Substitutions in a minibinder against a phosphopantetheine-binding protein

The target was a phosphopantetheine-binding protein from Eubacteriales, possibly a single domain of it. The site was a largely helical surface with an adjoining loop, mixing hydrophobic and acidic side chains. All structures and binding effects here were predicted by a model, and none is an experimental finding.

Target sequence: MERSEILSVLNAKIKEIKDNGKILSEDDYLDFKGAGLNSLELMTIIVYLEDYYEIEFEDEDLLISEYVYIKDLMDIVCKRMQLESL

Starting binder, 72 residues: QNFSASELREIKRLFRAINREVRKGRRRGMSAEEIREILSSEDFRNYLLEEEPGPSPSLVEEAIEFWVELIN

Folding the sequences together gives this model.
Amino acid sequence: MERSEILSVLNAKIKEIKDNGKILSEDDYLDFKGAGLNSLELMTIIVYLEDYYEIEFEDEDLLISEYVYIKDLMDIVCKRMQLESL
Amino acid sequence: QNFSASELREIKRLFRAINREVRKGRRRGMSAEEIREILSSEDFRNYLLEEEPGPSPSLVEEAIEFWVELIN
């Protein structure tokens, strides 16, 4: 449930930035091969997610060269939501 | 483009401040054009330059220009 909501939120925000008429899955690439996001656009998404879920990405989460797939970003959101619930 | 860890932290801080201003404008019913004017204002530029630690002026300009082109 929670992961499906995160994916829906990402699809909506990515569509606002880069509407290619495609509904993205967890297994889609973040870059030109999938969602089409560059580094600054990805940072925009990160800041949006922080605001939406009231979480904070830490410095280690900002190594955006390690973000290959949409699920990589979703995993960080889930991690931070879990840690902040402690 | 490749950014260092310290550059990514600075970009994130700038983007958080800009995002807050965009959301504030949208909550107030402002048009994209009105929000662009706020982001492009000298007052907002100076506000971003006063963040701790102080970001480089060229990065502030780049962040504002990016968001001005991004918002609809």
């Amino acid at each position: 449930m929670e992961r499906s909501e995160i994916l829906s939120v990402l699809n909506a925000k990515i569509k606002e930035i880069k509407d290619n008429g495609k509904i993205l899955s967890e297994d889609d690439y973040l870059d030109f091969k999938g969602a089409g996001l560059n580094s600054l656009e990805l940072m925009t998404i990160i800041v949006y997610l922080e605001d939406y879920y009231e979480i904070e990405f830490e410095d280690e989460d900002l190594l955006i060269s390690e973000y290959v797939y949409i699920k990589d970003l979703m995993d960080i959101v889930c991690k931070r939501m879990q840690l902040e619930s402690l | 483009q490749n950014f260092s860890a310290s550059e990514l932290r600075e970009i994130k801080r700038l983007f958080r401040a800009i995002n807050r201003e965009v959301r504030k404008g949208r909550r107030r019913g402002m048009s994209a054009e009105e929000i662009r004017e706020i982001l492009s204002s000298e007052d907002f530029r100076n506000y971003l330059l006063e963040e701790e630690p102080g970001p480089s002026p060229s990065l502030v300009e780049e962040a504002i220009e990016f968001w001005v082109e991004l918002i609809n």

The binder faced the target with helices 1 and 4 and its N-terminal loop. Every substitution was in the binder and was compared with the working design, the best up to that point.

Round 1 made Arg16Lys and Arg20Lys in helix 1. It would seem from the predictions that the pair left affinity higher. Lys16 still lay against target Val47 and paired with target Glu50, but lost the arginine's salt bridge to target Glu56. Position 20 had no steady contact either way. The contacts did not explain the gain, and both lysines entered the working design.

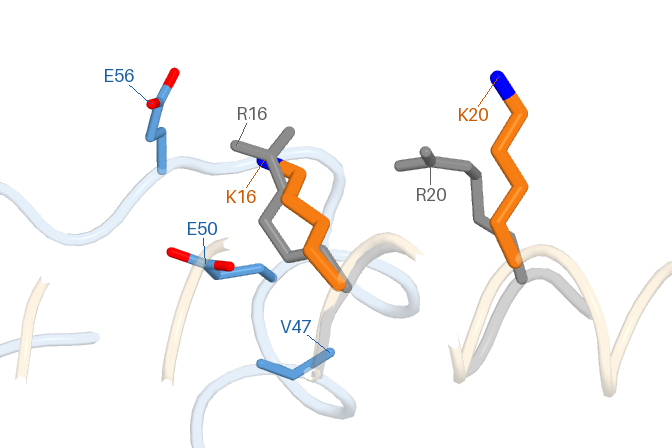
Arg16Lys and Arg20Lys with target Val47, Glu50 and Glu56, showing old side chains in gray, new ones in orange and target residues in blue. In every panel, a dashed line is a polar contact in that particular model; the description keeps to bonds found in a majority of the models.

Round 2 tried Phe3Tyr in the N-terminal loop and Lys12Leu in helix 1. The predicted call was worse. Tyr3 kept the contacts with target Ser39 and Leu40. Leu12 fitted among target Met43, Ile46 and Leu62, but could not replace the lysine's salt bridge to target Glu50 or its hydrogen bond to the target Phe57 backbone. Those polar losses were a plausible cause, and the pair was dropped.

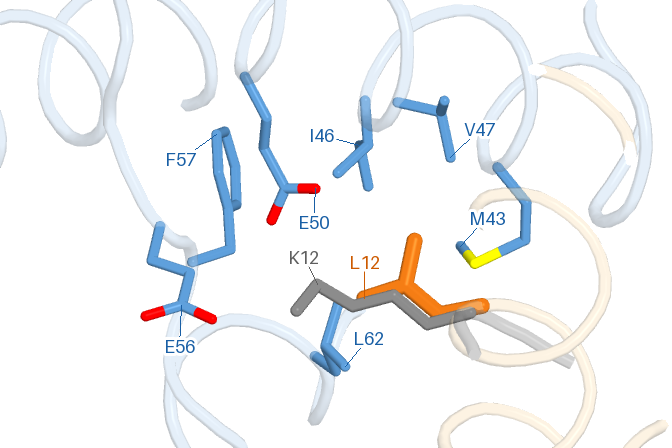
Lys12Leu with target Met43, Ile46, Glu50, Phe57 and Leu62.

Round 3 combined Phe15Met and Asn19His in helix 1. Relative to the working design, they were predicted to be highly detrimental to binding. Phe15 had covered target Leu40, Met43 and Thr44, whereas the slimmer methionine missed Thr44. His19 touched target Val47 as asparagine had. Binder Phe3 and Phe66 also left target Leu40, suggesting looser hydrophobic packing. Neither substitution was kept.

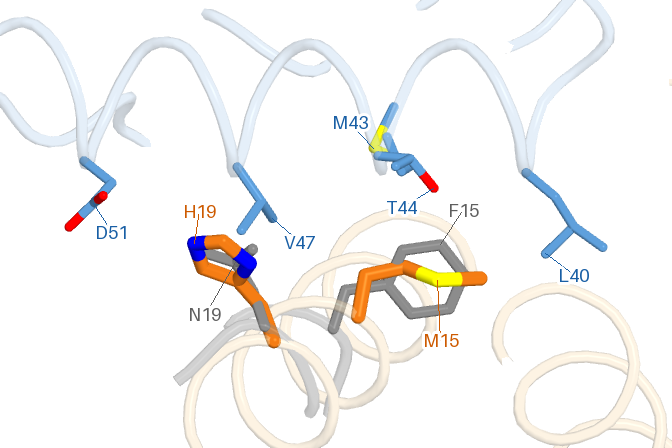
Phe15Met and Asn19His with target Leu40, Met43, Thr44, Val47 and Asp51.

Round 4 paired Arg9Lys, also in helix 1, with Phe15Arg. In the modelled complex, this was a strongly affinity-reducing change. Lys9 gave up the salt bridge to target Asp59, and Arg15 abandoned the phenylalanine's patch for target Val47. The pose shifted, carrying binder Phe3 to target Leu30, Asp31 and Leu37. A charge probably suited that largely nonpolar patch poorly, and the working design stood.

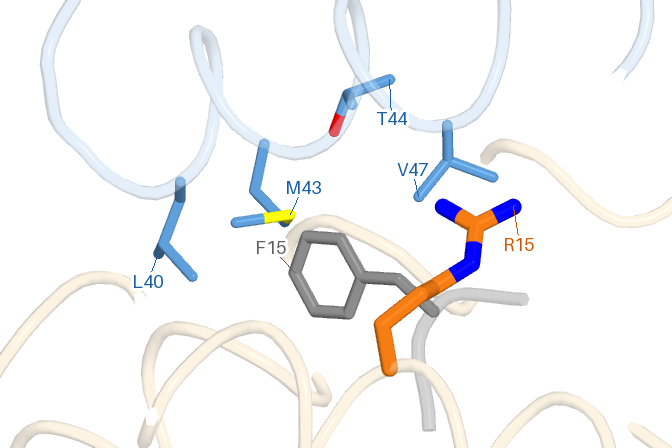
Phe15Arg with target Leu40, Met43, Thr44 and Val47.

Round 5 made Lys12His alone. What it did, basically, was boost predicted binding. Histidine kept the packing against target Met43, Glu50 and Leu62, while a hydrogen bond to Glu50 replaced the salt bridge and backbone bond. Binder Lys16 switched from target Glu50 to Glu56. A compact polar ring seemed to suit this boundary between hydrophobic and acidic surface, and His12 was carried forward.

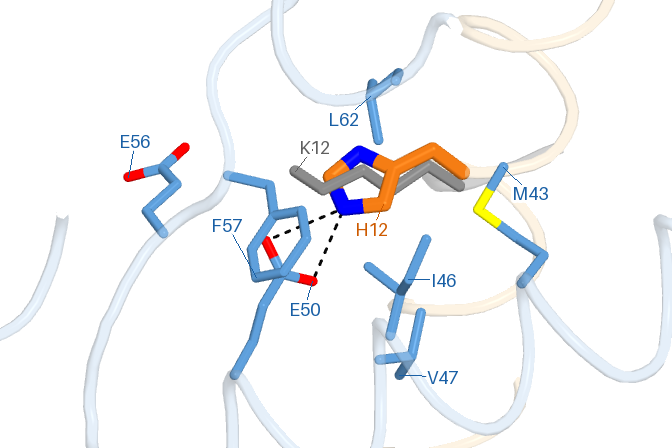
Lys12His with target Met43, Glu50, Glu56, Phe57 and Leu62.

Round 6 tried Arg9Lys with Phe15Leu. These appeared to leave predicted affinity much lower. Lys9 formed a salt bridge with target Asp59, which Arg9 now only touched, and Leu15 reached the same residues as the phenylalanine. However, binder Phe3 and Ile11 lost target Leu40, so the smaller side chain may have supported its neighbours less well. Both were discarded.

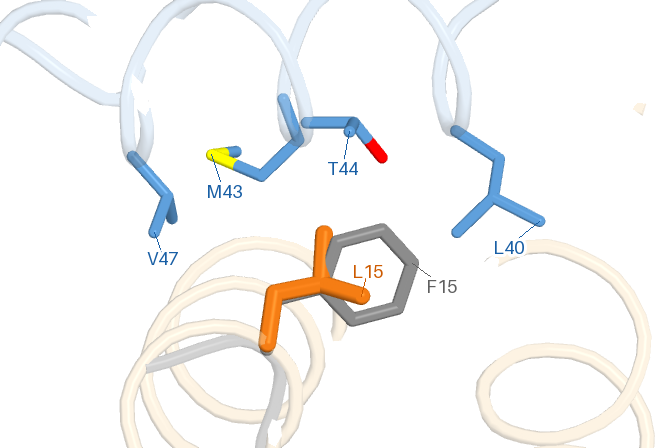
Phe15Leu with target Leu40, Met43, Thr44 and Val47.

Round 7 combined Phe15Met with Glu62Gly in helix 4. The computed call was far worse. Met15 again missed target Thr44, and glycine removed the side chain that had rested on target Leu40. Glycine also tends to destabilize helices, so either substitution could have contributed. Neither was retained.

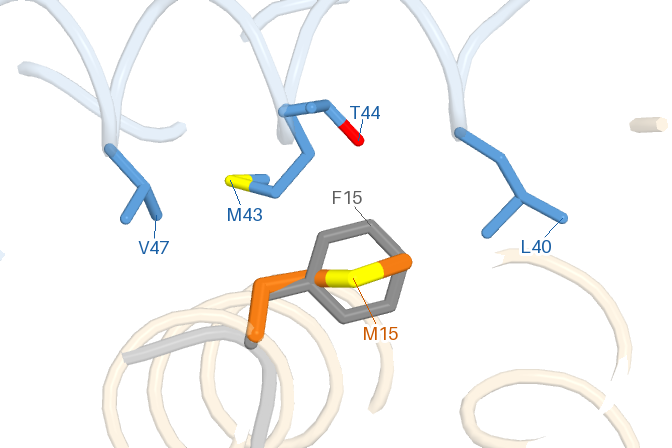
Phe15Met with target Leu40, Met43, Thr44 and Val47.

Round 8 introduced Leu8Arg, Arg9Val and Arg23Lys in helix 1 and Phe66Tyr in helix 4. The set was expected to harm binding severely. Arg8 traded target Ile64 for Met43 and a hydrogen bond to the target Leu62 backbone. Val9 added contacts with target Leu62 and Leu63, Lys23 preserved the salt bridge to target Asp51, and Tyr66 gained a hydrogen bond to target Thr44. Meanwhile, binder Trp67 and Leu70 lost target Thr44 and Ile17, respectively. The lost packing may have outweighed the new bonds, and the set was dropped.

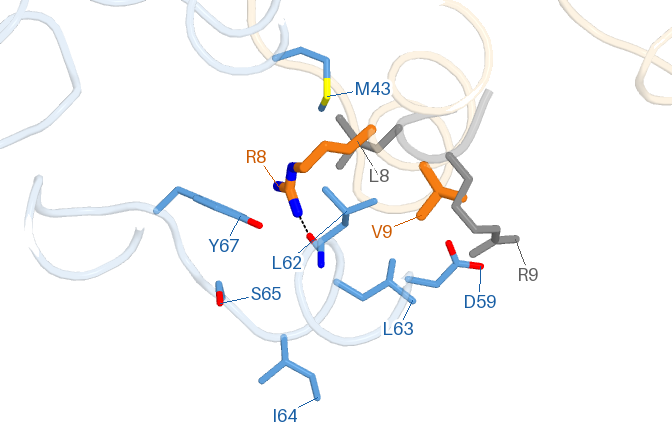
Leu8Arg and Arg9Val with target Met43, Asp59, Leu62, Leu63 and Ile64.

Round 9 made Phe15Ile and Lys16Tyr. For the modelled complex, this variant was sharply affinity-reducing. Ile15 kept the old contacts and added target Val47, but binder Phe3 lost target Leu40. Tyr16 only grazed target Val47 and Glu50, with no salt bridge to Glu56. Removing a positive charge beside these acids may have compounded a poorer fit at position 15. The working design stayed.

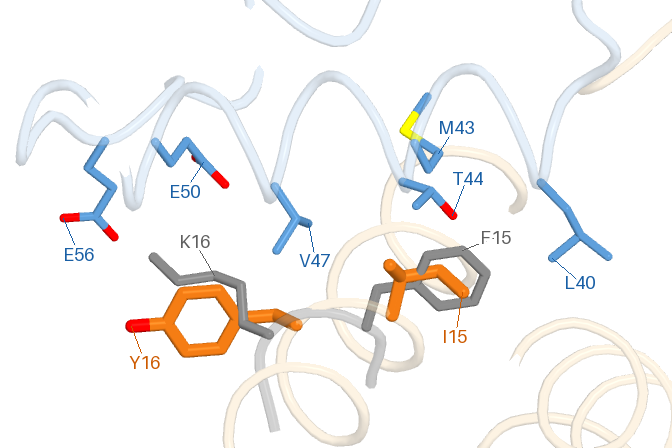
Phe15Ile and Lys16Tyr with target Leu40, Met43, Thr44, Val47, Glu50 and Glu56.

Round 10 combined Arg9Tyr, Phe15Ile, Phe66Gln and Leu70Phe. Their net effect was to cut predicted binding greatly. Tyr9 stayed on target Asp59, but Ile15 held only target Met43 and Val47. Gln66 exchanged contact with target Glu41 for a hydrogen bond to Thr44, and Phe70 moved from target Ile17 to Glu16. Hydrophobic packing appeared disrupted on both helices, and nothing was kept.

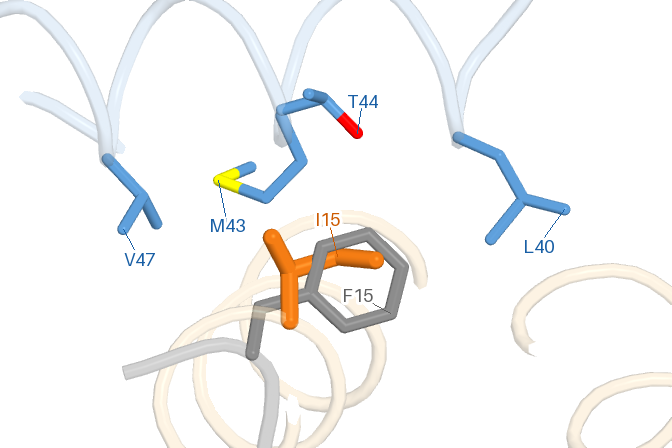
Phe15Ile with target Leu40, Met43, Thr44 and Val47.

Round 11 tried Leu8Glu, Phe15Tyr, Lys16Met and Phe66Leu. They would seem to have left predicted affinity far lower. The model could not place this binder reliably, so no new contacts could be read. The original residues had touched target Ile64, the patch around Leu40 and Met43, and Glu56. A shift toward negative charge was a conceivable liability against this acidic target. The variant was set aside.

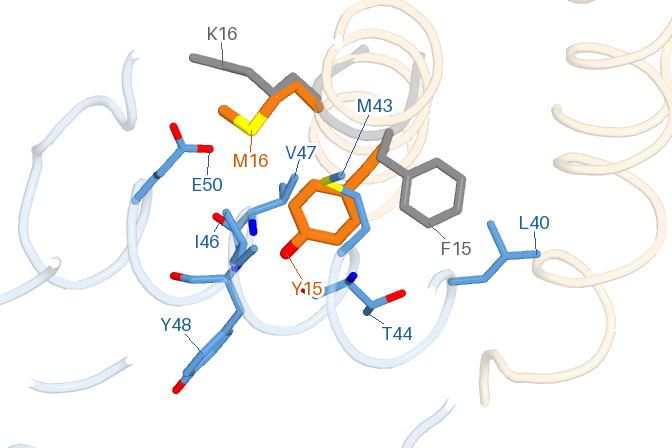
Phe15Tyr and Lys16Met laid onto the earlier design's pose, with target Leu40, Met43, Thr44, Val47 and Glu50.

Round 12 introduced Asn19His along with Glu62Leu, Phe66His and Glu69Asn in helix 4. The predicted call was better. His19 extended from target Val47 to Tyr48 and Asp51, hydrogen bonding to the latter. Binder Leu62 gave target Leu40 a nonpolar partner in place of an acid. His66 retained target Leu40 and Glu41 and added a hydrogen bond to Thr44, while position 69 stayed without steady contact. The new bonds came with packing intact, which may explain the gain, though no substitution could be credited alone. All four joined the working design.

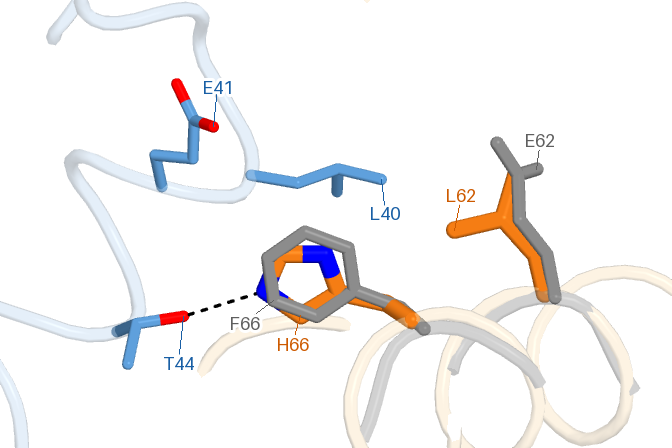
Phe66His and Glu62Leu with target Leu40, Glu41 and Thr44.

Round 13 made Glu10Gln, His19Tyr and Arg23Glu in helix 1 and Glu52Val in a loop. Together they were predicted to be roughly neutral for binding. Tyr19 lost target Tyr48 but kept Val47 and the hydrogen bond to Asp51. Glu23 forfeited the salt bridge to target Asp51, while binder Lys16 gained one to target Glu50. Positions 10 and 52 made no steady contact before or after. The Arg23 bridge seemed dispensable in this combination, but the working design was unchanged.

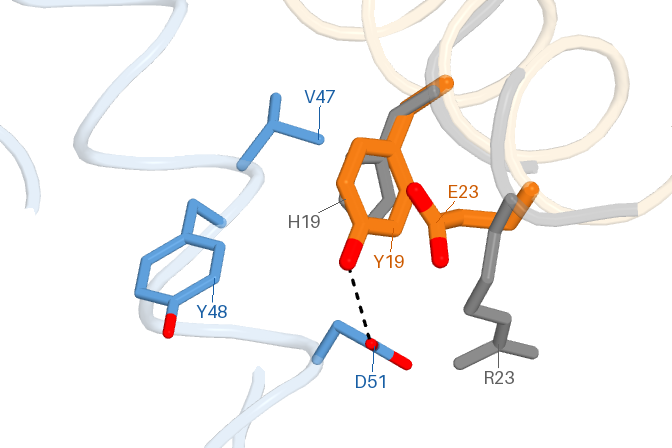
His19Tyr and Arg23Glu with target Val47, Tyr48 and Asp51.

Round 14 combined Ile11Val, Phe15Leu, Arg26Tyr and Leu70Val. In the computed complex, they reduced affinity heavily. Val11 scarcely reached target Leu40 and Met43. Leu15 kept only target Met43, where Phe15 now spanned Leu40, Met43, Thr44 and Val47. Val70 lost target Ile17 and Thr44, and position 26 had no steady partner either way. The smaller side chains probably underfilled the interface, and the set was dropped.

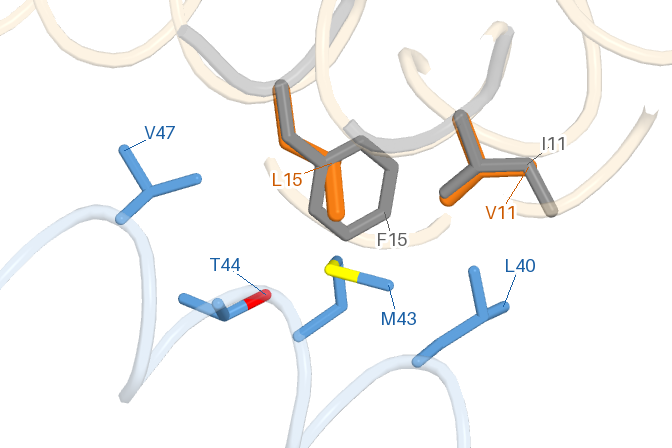
Phe15Leu and Ile11Val with target Leu40, Met43, Thr44 and Val47.

Round 15 tested Phe3Tyr alone. Essentially, it left predicted binding as it was. Either ring lay against target Ser39 and Leu40, and the hydroxyl added no evident bond. This pointed to Lys12Leu as the likelier cause of the loss in round 2, although the background differed. Phe3 was retained.

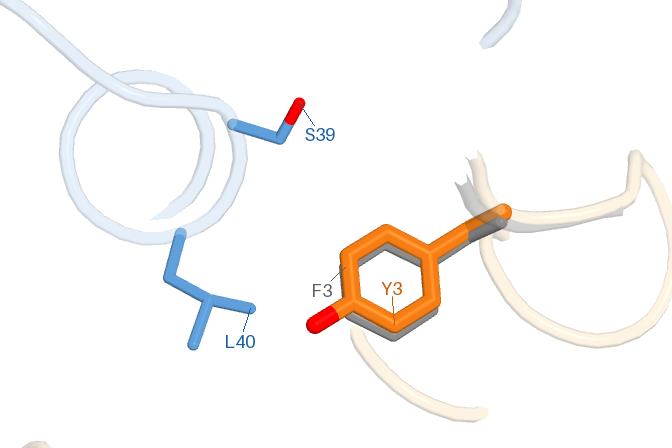
Phe3Tyr with target Ser39 and Leu40.

Round 16 paired Phe3His with Leu62Ala. They seemed to leave modelled affinity lower. His3 hydrogen bonded to target Ser39 but left Leu40, which Ala62 also failed to reach. Binder Arg9 regained its salt bridge to target Asp59, apparently too little to offset uncovering that leucine. Neither substitution was kept.

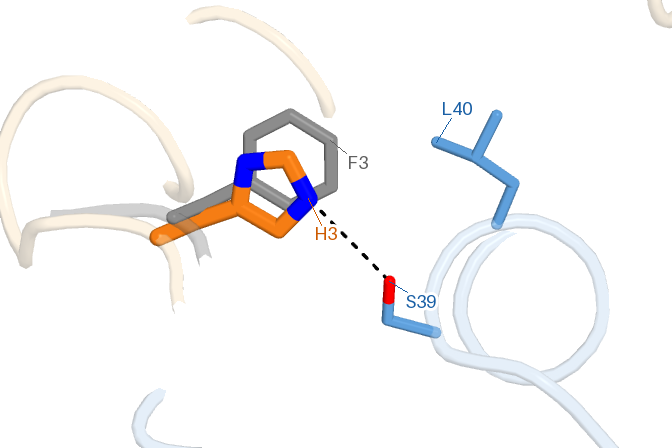
Phe3His with target Ser39 and Leu40.

The best design overall came from round 12 and carried Lys12His, Arg16Lys, Asn19His, Arg20Lys, Glu62Leu, Phe66His and Glu69Asn. It was predicted to bind far better than the start, with a confidently modelled interface.

Final binder: QNFSASELREIHRLFKAIHKEVRKGRRRGMSAEEIREILSSEDFRNYLLEEEPGPSPSLVELAIEHWVNLIN

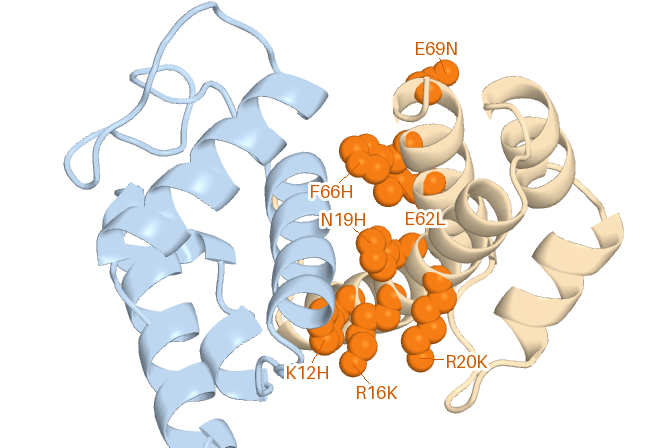
The final complex, with the target in pale blue, the binder in pale orange and side chains that differ from the start as orange spheres.

The predictions favored thorough coverage of target Leu40, Met43, Thr44 and Val47, centred on binder Phe15. Every variant that replaced this phenylalanine fared far worse, although each carried other substitutions too. Around it, they favored phenylalanine or tyrosine at binder position 3, full-sized aliphatic side chains at 8, 11, 62 and 70, and the untested Trp67 left against target Thr44.

At the polar rim, the predictions favored rings able to both pack and hydrogen bond: binder His12 to target Glu50, the best isolated evidence, then histidine or tyrosine at 19 to target Asp51, and His66 to target Thr44. Lysine at binder position 16 appeared compatible with the nearby acids. They disfavored variants that shrank the hydrophobic side chains, put charges on the nonpolar patches, or gained polar bonds at the expense of packing.